A binder at this site on the RNHCP domain-containing protein from Bacteria candidate phyla had to satisfy several kinds of chemistry at once. The surface combined a helix bearing both hydrophobic and charged side chains, a strand with backbone groups available for hydrogen bonding, and a largely polar loop.

The target sequence was: MSFKVINEEFTCEWCGEINPPSKGTCRNHCRKCLCSKHVDEKFPGDRESSCFGKLEAVGAQTHPKHEIVIIHKCQKCGKQIQNKKSEDDNLDEILRIMKSVAERL

The starting design, an 89-residue minibinder, was: QFKKKEFTVMFIVTLDDGTPFVAVATISNPEDFLRHFYIVLKLLSKKSPGSFTSVDVYVFKNGEEVVKKTFTEEELEELKKKIKKERKQ

The predicted pose of the binder on its target:
Amino acid sequence: MSFKVINEEFTCEWCGEINPPSKGTCRNHCRKCLCSKHVDEKFPGDRESSCFGKLEAVGAQTHPKHEIVIIHKCQKCGKQIQNKKSEDDNLDEILRIMKSVAERL
Amino acid sequence: QFKKKEFTVMFIVTLDDGTPFVAVATISNPEDFLRHFYIVLKLLSKKSPGSFTSVDVYVFKNGEEVVKKTFTEEELEELKKKIKKERKQ
Repeated sequence: MSFKVINEEFTCEWCGEINPPSKGTCRNHCRKCLCSKHVDEKFPGDRESSCFGKLEAVGAQTHPKHEIVIIHKCQKCGKQIQNKKSEDDNLDEILRIMKSVAERL
Repeated sequence: QFKKKEFTVMFIVTLDDGTPFVAVATISNPEDFLRHFYIVLKLLSKKSPGSFTSVDVYVFKNGEEVVKKTFTEEELEELKKKIKKERKQ
């Protein structure tokens, strides 16, 4: 069974950025504001959560395998999850978030 | 507590013009430090391709600073050589 990836353009409901289809894996967050929607429960892409709360990027850090991970926190239920940076993610926003994490240390 | 083996590491890179570039890592295995450092330098080269004078590394455990190390230009060159030898990409 081949894995089917639904890779469609979407418009971010929070910042309005048009996110074109990505090469490879489906996007799980907006490339500009980095926000997402809480639809996964146990594994990335499983879509088993019924929360649908806004996931905000509250942290970012280097990762030895994925280079950069973004830490999302659901504004509705408080769950935190990590998502890999996409190649076309807004680097300025990621670095701003890293700096804000560092300032809280 | 026995399960707290994570360290938060802050990298502050001072560029030649004096401005700072800041990055953060969580490191569970000290052997991964060089991989994290390499990624920081890669991010720096993408954002500010100029040269830099120093890197300050701060290590925190349980919210407390436990190590501070400032790498001189000479130490950074040796570290870069070590990183390149250990990582081909």

All structures and effects on binding were computed predictions, not measurements.

At the start, the binder's second strand lay against the target's helix and paired with the backbone of target T62. The binder's first helix covered the loop and formed salt bridges to target E67 and D92, while its first and third strands reached target L105. Each candidate was made from the best design so far. Throughout, substituted residues belong to the binder, and their contact partners to the target.

The first candidate was F21->W + I39->K + K42->R. On the second strand, F21 had rested on target L95; on the helix, I39 had touched T62 and E67, and K42 had formed the salt bridge to E67. When these substitutions were introduced, predicted binding was greatly weakened. No reliable pose emerged, so the cause was uncertain, though replacing a packed isoleucine with a charge may have been costly.

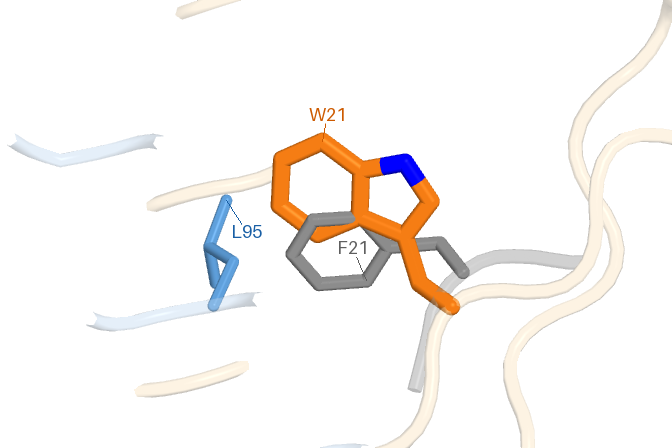
F21->W near target L95, overlaid on the earlier pose, with the old side chain gray, the new one orange and the target's residues blue. Here and below, any dashes link polar atoms that lie close in one sampled model; the text follows the consensus of the predictions, so the two can differ.

In T8->F + I39->Y + F60->L, the substitutions replaced two strand residues that touched target L105, plus the isoleucine beside T62 and E67. Benchmarked against the starting design, this candidate ranked about equally for predicted binding and was not kept. Y39 spread across T62, H63, P64 and E67, L60 still met L105, and F8 found no lasting partner. The loop apparently had room for an aromatic ring.

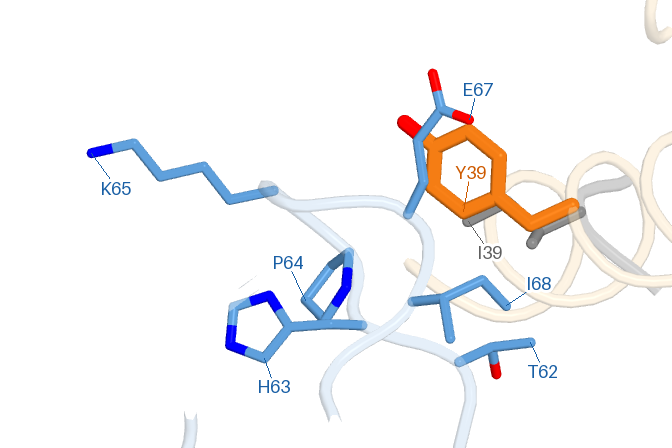
I39->Y among target T62, H63, P64, K65, E67 and I68.

F21->L + A23->I + F60->Y altered the phenylalanines lying on target L95 and L105, and a second-strand alanine that only grazed M98. Bearing these substitutions, the binder was predicted to bind more strongly, and it became the best design so far. In a shifted pose, L21 touched L95, M98 and K99, while I23 spanned A60, Q61, T62 and M98; Y60 had no steady contact. Binder T19 and P20 reached target K99 and A102, and binder V22 gained a backbone hydrogen bond to M98. Isoleucine plausibly filled space between the target's strand and helix while leucine let the binder settle closer, though neither was tested alone.

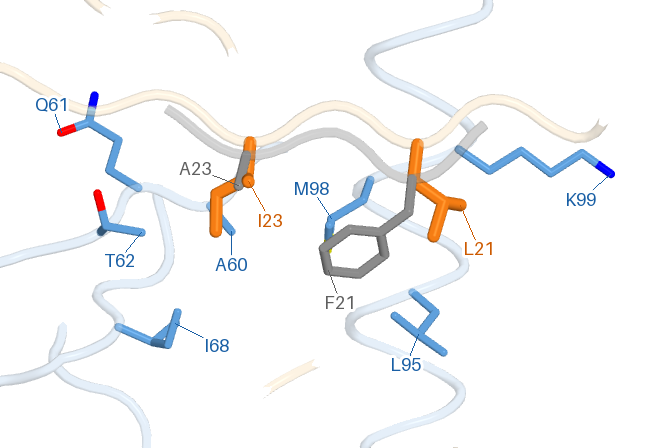
A23->I and F21->L with target A60, Q61, T62, L95, M98 and K99, the old binder overlaid on the new pose.

F11->V + L21->M + R35->L changed the leucine on target L95, M98 and K99, along with residues that brushed T62 and P64. Against the best design so far, it likely lost heavily on binding. L35 packed against P64, but M21 held only L95, and the pose moved, undoing the new contacts of binder T19, P20 and V22. Flexible methionine may have seated the strand less well than leucine.

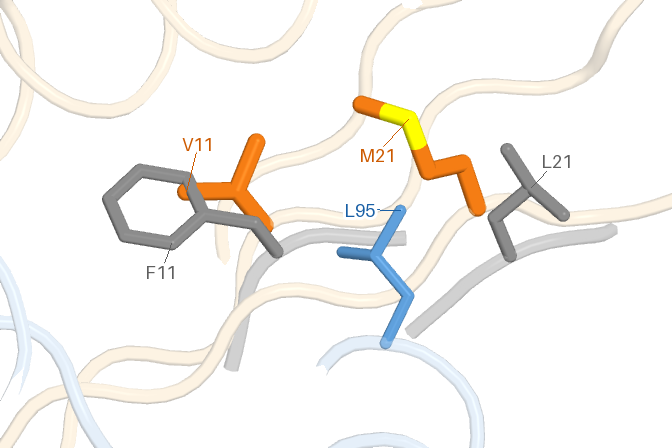
L21->M and F11->V with target L95, the old binder overlaid on the new pose.

L21->W + A25->I + R35->L replaced the same leucine and arginine, and an alanine in faint contact with target T62. For this candidate, the modelled interface bound far worse. W21 reached L95 and K99 but not M98, I25 made only glancing contacts, and binder T19 and P20 left the target's helix as the pose shifted. The indole was perhaps too bulky to sit where leucine had.

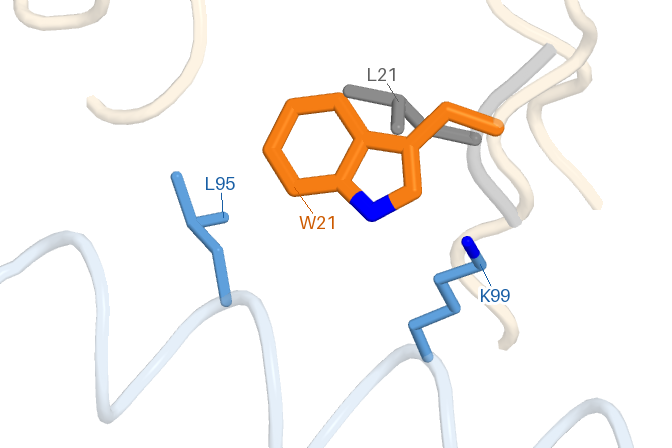
L21->W beside target L95 and K99, the old binder overlaid on the new pose.

Next came V22->E + I39->K + K47->Y. V22 had lain against target V101 and A102, I39 against T62, E67 and I68, and K47 had paired with D92. Binding was expected to be far weaker than that of the best design so far. The binder could not be placed with confidence. Putting charges at two packed hydrophobic positions, where they would have to shed water, was a possible cause.

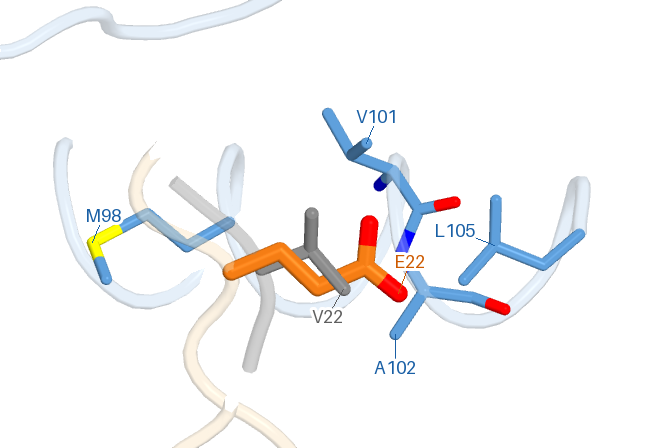
V22->E near target M98, V101, A102 and L105, overlaid on the earlier pose.

I23->V + V24->Q + K47->A involved the isoleucine between the target's strand and helix, the valine whose backbone bonded to A60 and T62, and the lysine paired with D92. Introducing them left predicted binding essentially unchanged, and they were not carried forward. V23 retained A60, Q61 and M98, Q24 preserved the backbone bonds, and A47 touched L91 and L95. Valine seemed an adequate stand-in for isoleucine, and the salt bridge looked dispensable in this combination.

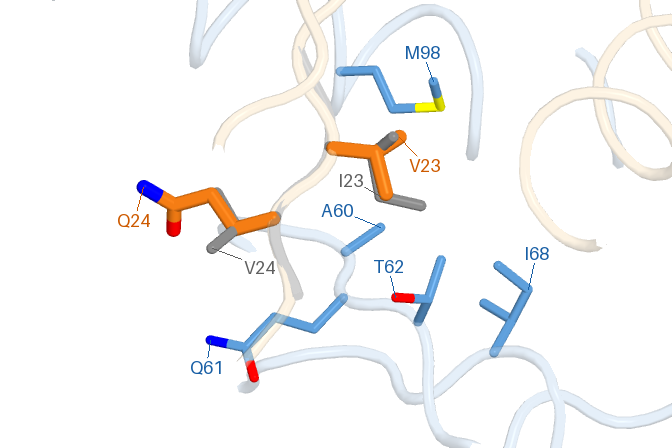
I23->V and V24->Q with target A60, Q61, T62, I68 and M98.

V24->I + A25->F + L43->K changed that backbone-paired valine, the alanine near target T62, and a helix leucine resting on L91 and M98. Compared with the best design so far, it ranked far lower for predicted binding. There was no dependable pose to inspect, but lysine would probably have been a poor partner for those two nonpolar side chains.

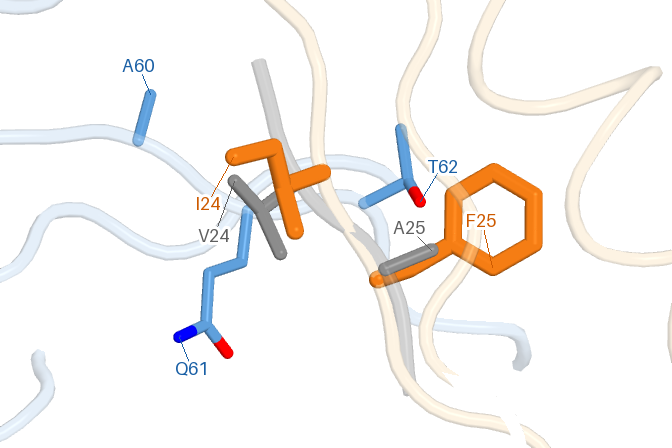
V24->I and A25->F near target A60, Q61 and T62, overlaid on the earlier pose.

In V22->M + I23->Y + R35->W, the outgoing valine had touched target V101 and A102, the isoleucine had bridged the target's strand and M98, and the arginine had skimmed P64. With these substitutions, the binder was predicted to bind much less strongly. Its placement was uncertain, and crowding by the larger side chains, particularly tyrosine, remained a conjecture.

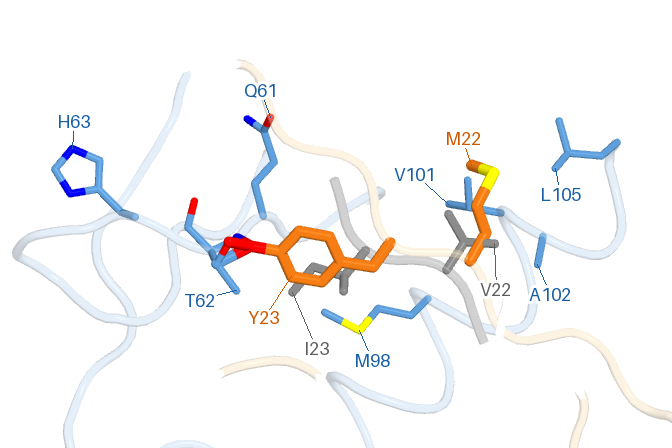
I23->Y and V22->M with target Q61, T62, H63, M98, V101 and A102.

L21->F + I23->V + K47->R revisited the two strand residues that shared target M98, and the lysine facing D92. Against the best design so far, it was a predicted loss. R47 kept the salt bridge, but the pose shifted, leaving F21 on L95 alone and V23 on M98 alone, and breaking the backbone bond from binder V22. Since V23 had been tolerated earlier, phenylalanine was the likelier cause.

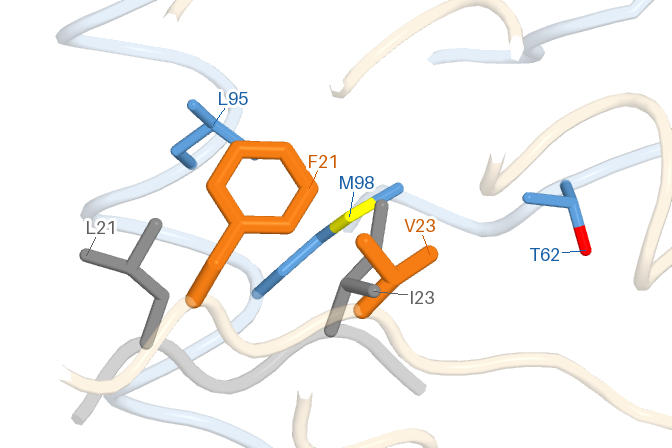
I23->V and L21->F with target T62, L95 and M98, the old binder overlaid on the new pose.

I23->A + A25->G + K46->R replaced the bridging isoleucine, the alanine beside target T62, and a helix lysine close to the like charge of K85. The resulting interface was computed to bind far worse. A23 scarcely reached M98, binder L21 lost that residue, and binder T19 and P20 lost their contacts. R46 touched L91 but stayed near K85. Alanine probably left a gap, and glycine may have loosened the strand.

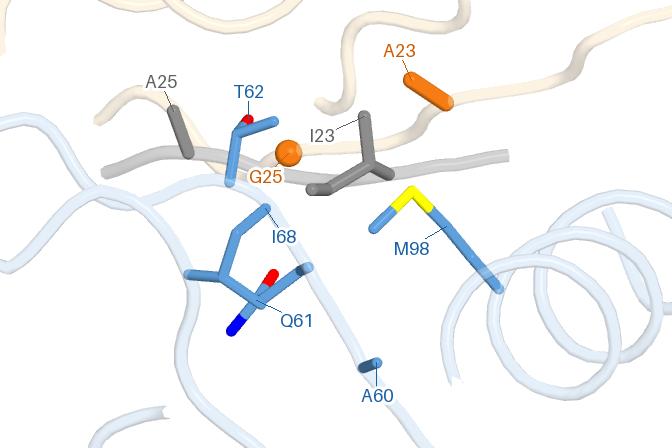
I23->A and A25->G with target A60, Q61, T62, I68 and M98.

V22->A + R35->E + K46->R altered the valine on target V101 and A102, the arginine at the edge of P64, and the lysine near K85. Expected binding was on par with the best design so far, which stayed in place. A22 kept both the packing and the backbone bond to M98, suggesting that a small side chain sufficed. E35 remained peripheral, and R46 still faced a positive charge.

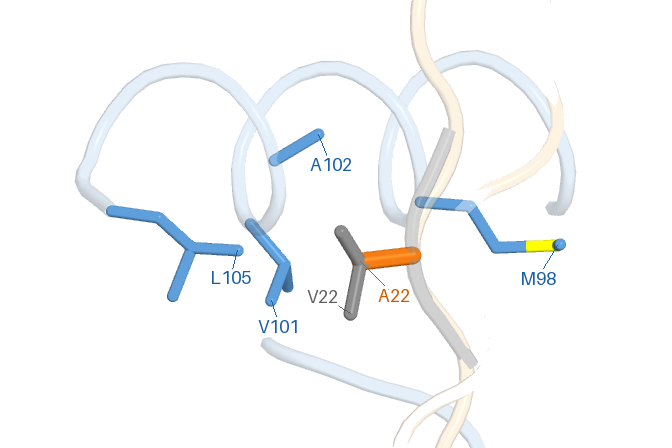
V22->A beside target M98, V101, A102 and L105.

In T19->W + I23->L + V24->E, the original threonine had touched target K99, while the other two residues lay along A60 to T62. Once these substitutions were made, modelled binding was sharply weakened. W19 touched K99 and E103, and E24 kept its backbone bonds, but L23 met only M98. Leucine branches farther from the backbone than isoleucine or valine, which may explain why it missed the target's strand; the other substitutions could also have contributed.

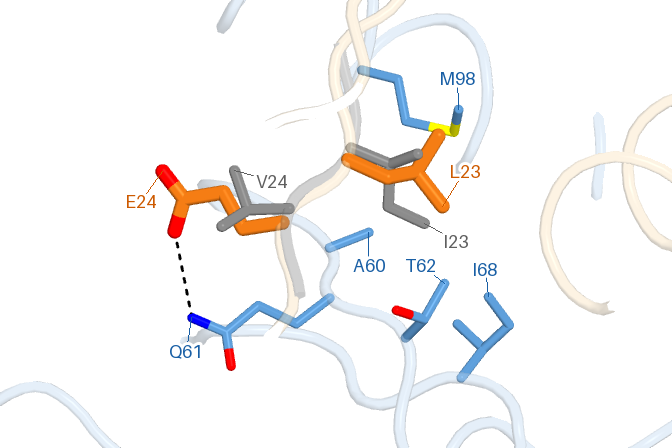
I23->L and V24->E with target A60, Q61, T62, I68 and M98.

L21->R + H36->R + L44->K exchanged the leucine on the target's helix, a histidine that hydrogen-bonded to T62 and touched H63, and a leucine just reaching L95. Set against the best design so far, it ranked much lower for computed binding. No trustworthy pose was found. Added positive charge near target L95, M98 and K99 was plausibly unfavorable, as was removing the histidine.

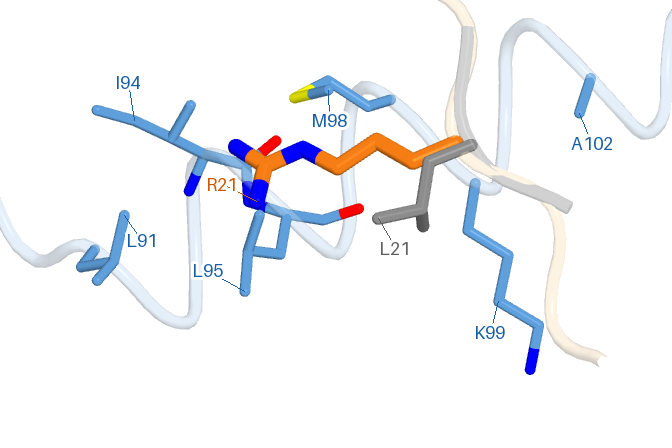
L21->R near target L91, I94, L95, M98, K99 and A102, overlaid on the earlier pose.

I23->F + I39->T + K46->I changed the bridging isoleucine, the isoleucine on target T62, E67 and I68, and the lysine near K85. Carrying them, the binder was predicted to bind far less strongly. The pose moved, with F23 lying on L95 and M98 and off the target's strand, T39 losing I68, and I46 grazing L91. Any relief of charge repulsion was apparently outweighed by poorer packing.

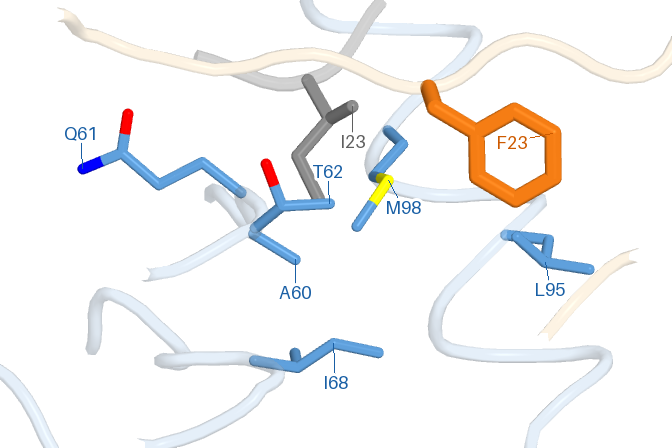
I23->F with target A60, Q61, T62, I68, L95 and M98.

T26->R + Y58->K + V67->F fell on the binder's second, third and fourth strands, at residues without persistent target contacts. Against the best design so far, it likely won on binding, and all three substitutions were carried forward on that prediction. R26 only brushed target Q61, and binder K58 and F67 had no steady partners, so the contacts did not explain the gain.

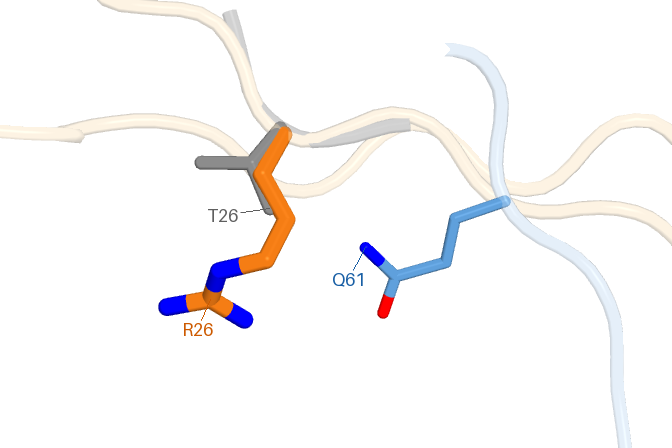
T26->R beside target Q61.

L21->Y + V24->I + R35->P replaced the leucine on target L95, M98 and K99, the valine paired with A60 and T62, and an arginine that now hydrogen-bonded to the backbone of P64. For this candidate, the predicted interface bound worse. Y21 kept only L95, and P35 lost touch with the loop. I24 gained M98, V101 and A102, but the backbone bonds to target A60 and M98 disappeared. The ring at position 21 may have unseated the strand, and proline may have strained the helix.

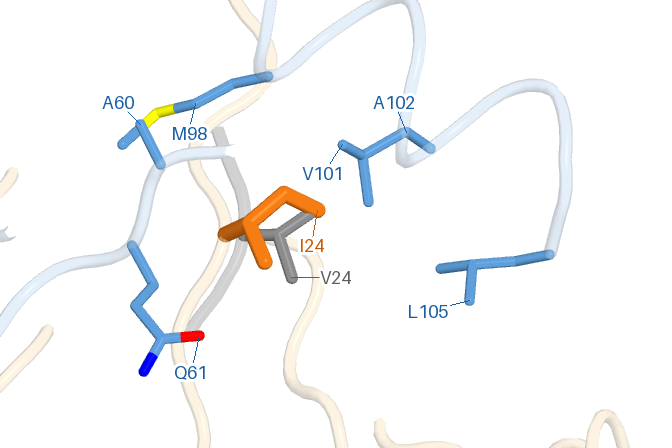
V24->I with target A60, Q61, M98, V101, A102 and L105, the old binder overlaid on the new pose.

P20->V + L21->F + R26->Q changed the proline on target A102, the same leucine, and the arginine near Q61. Binding was expected to be much weaker than that of the best design so far. Q26 packed against Q61, but in the shifted pose V20 had no stable partner, F21 touched only L95, and binder V22 lost its bond to M98. This resembled earlier results with rings at position 21, although the other substitutions may have added to the loss.

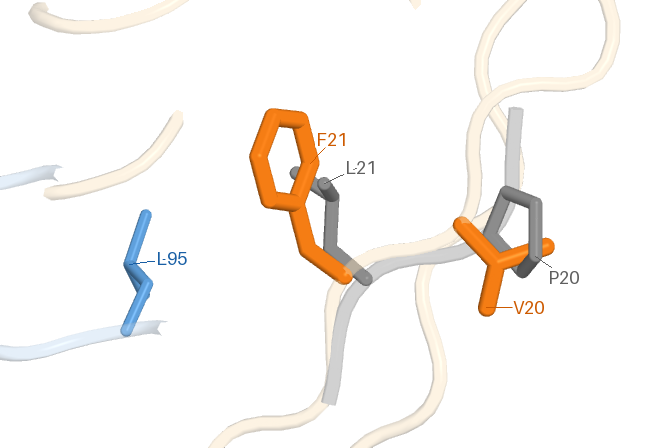
L21->F and P20->V with target L95, the old binder overlaid on the new pose.

The best design overall carried F21->L + A23->I + T26->R + Y58->K + F60->Y + V67->F. It ranked far above the start for predicted binding, and its interface was modelled with confidence.

Its sequence was: QFKKKEFTVMFIVTLDDGTPLVIVARISNPEDFLRHFYIVLKLLSKKSPGSFTSVDVKVYKNGEEVFKKTFTEEELEELKKKIKKERKQ

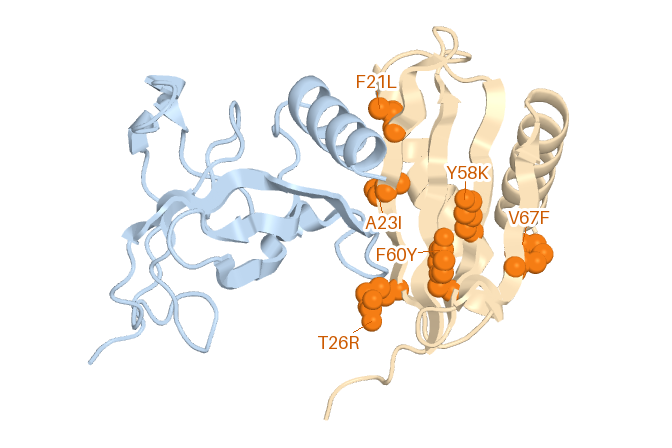
The whole final complex, with the target pale blue, the binder pale orange and the side chains that differ from the start as orange spheres.

The predictions favored a binder whose second strand engaged the target's strand and helix together, with backbone hydrogen bonds from position 24 to target A60 and T62 and from position 22 to M98, and with binder T19 and P20 resting on the helix. They preferred leucine at 21, covering target L95, M98 and K99, and a beta-branched residue at 23, either isoleucine or, in one combination, valine. Alanine at 22 and glutamine at 24 were tolerated with the backbone bonds intact. Binder R26, K58 and F67 were favored as a group, for reasons unknown.

On the binder's helix, the favored design kept H36 on target T62, hydrophobic I39 and L43, and K42 paired with target E67, while positions 35, 46 and 47 accepted some variation. Because substitutions always came in groups, the warnings were inferences too. The predictions went against candidates that replaced L21 with an aromatic residue, methionine or arginine, that put alanine, leucine or a ring at 23, or that brought charge into binder positions 22, 24, 39 or 43.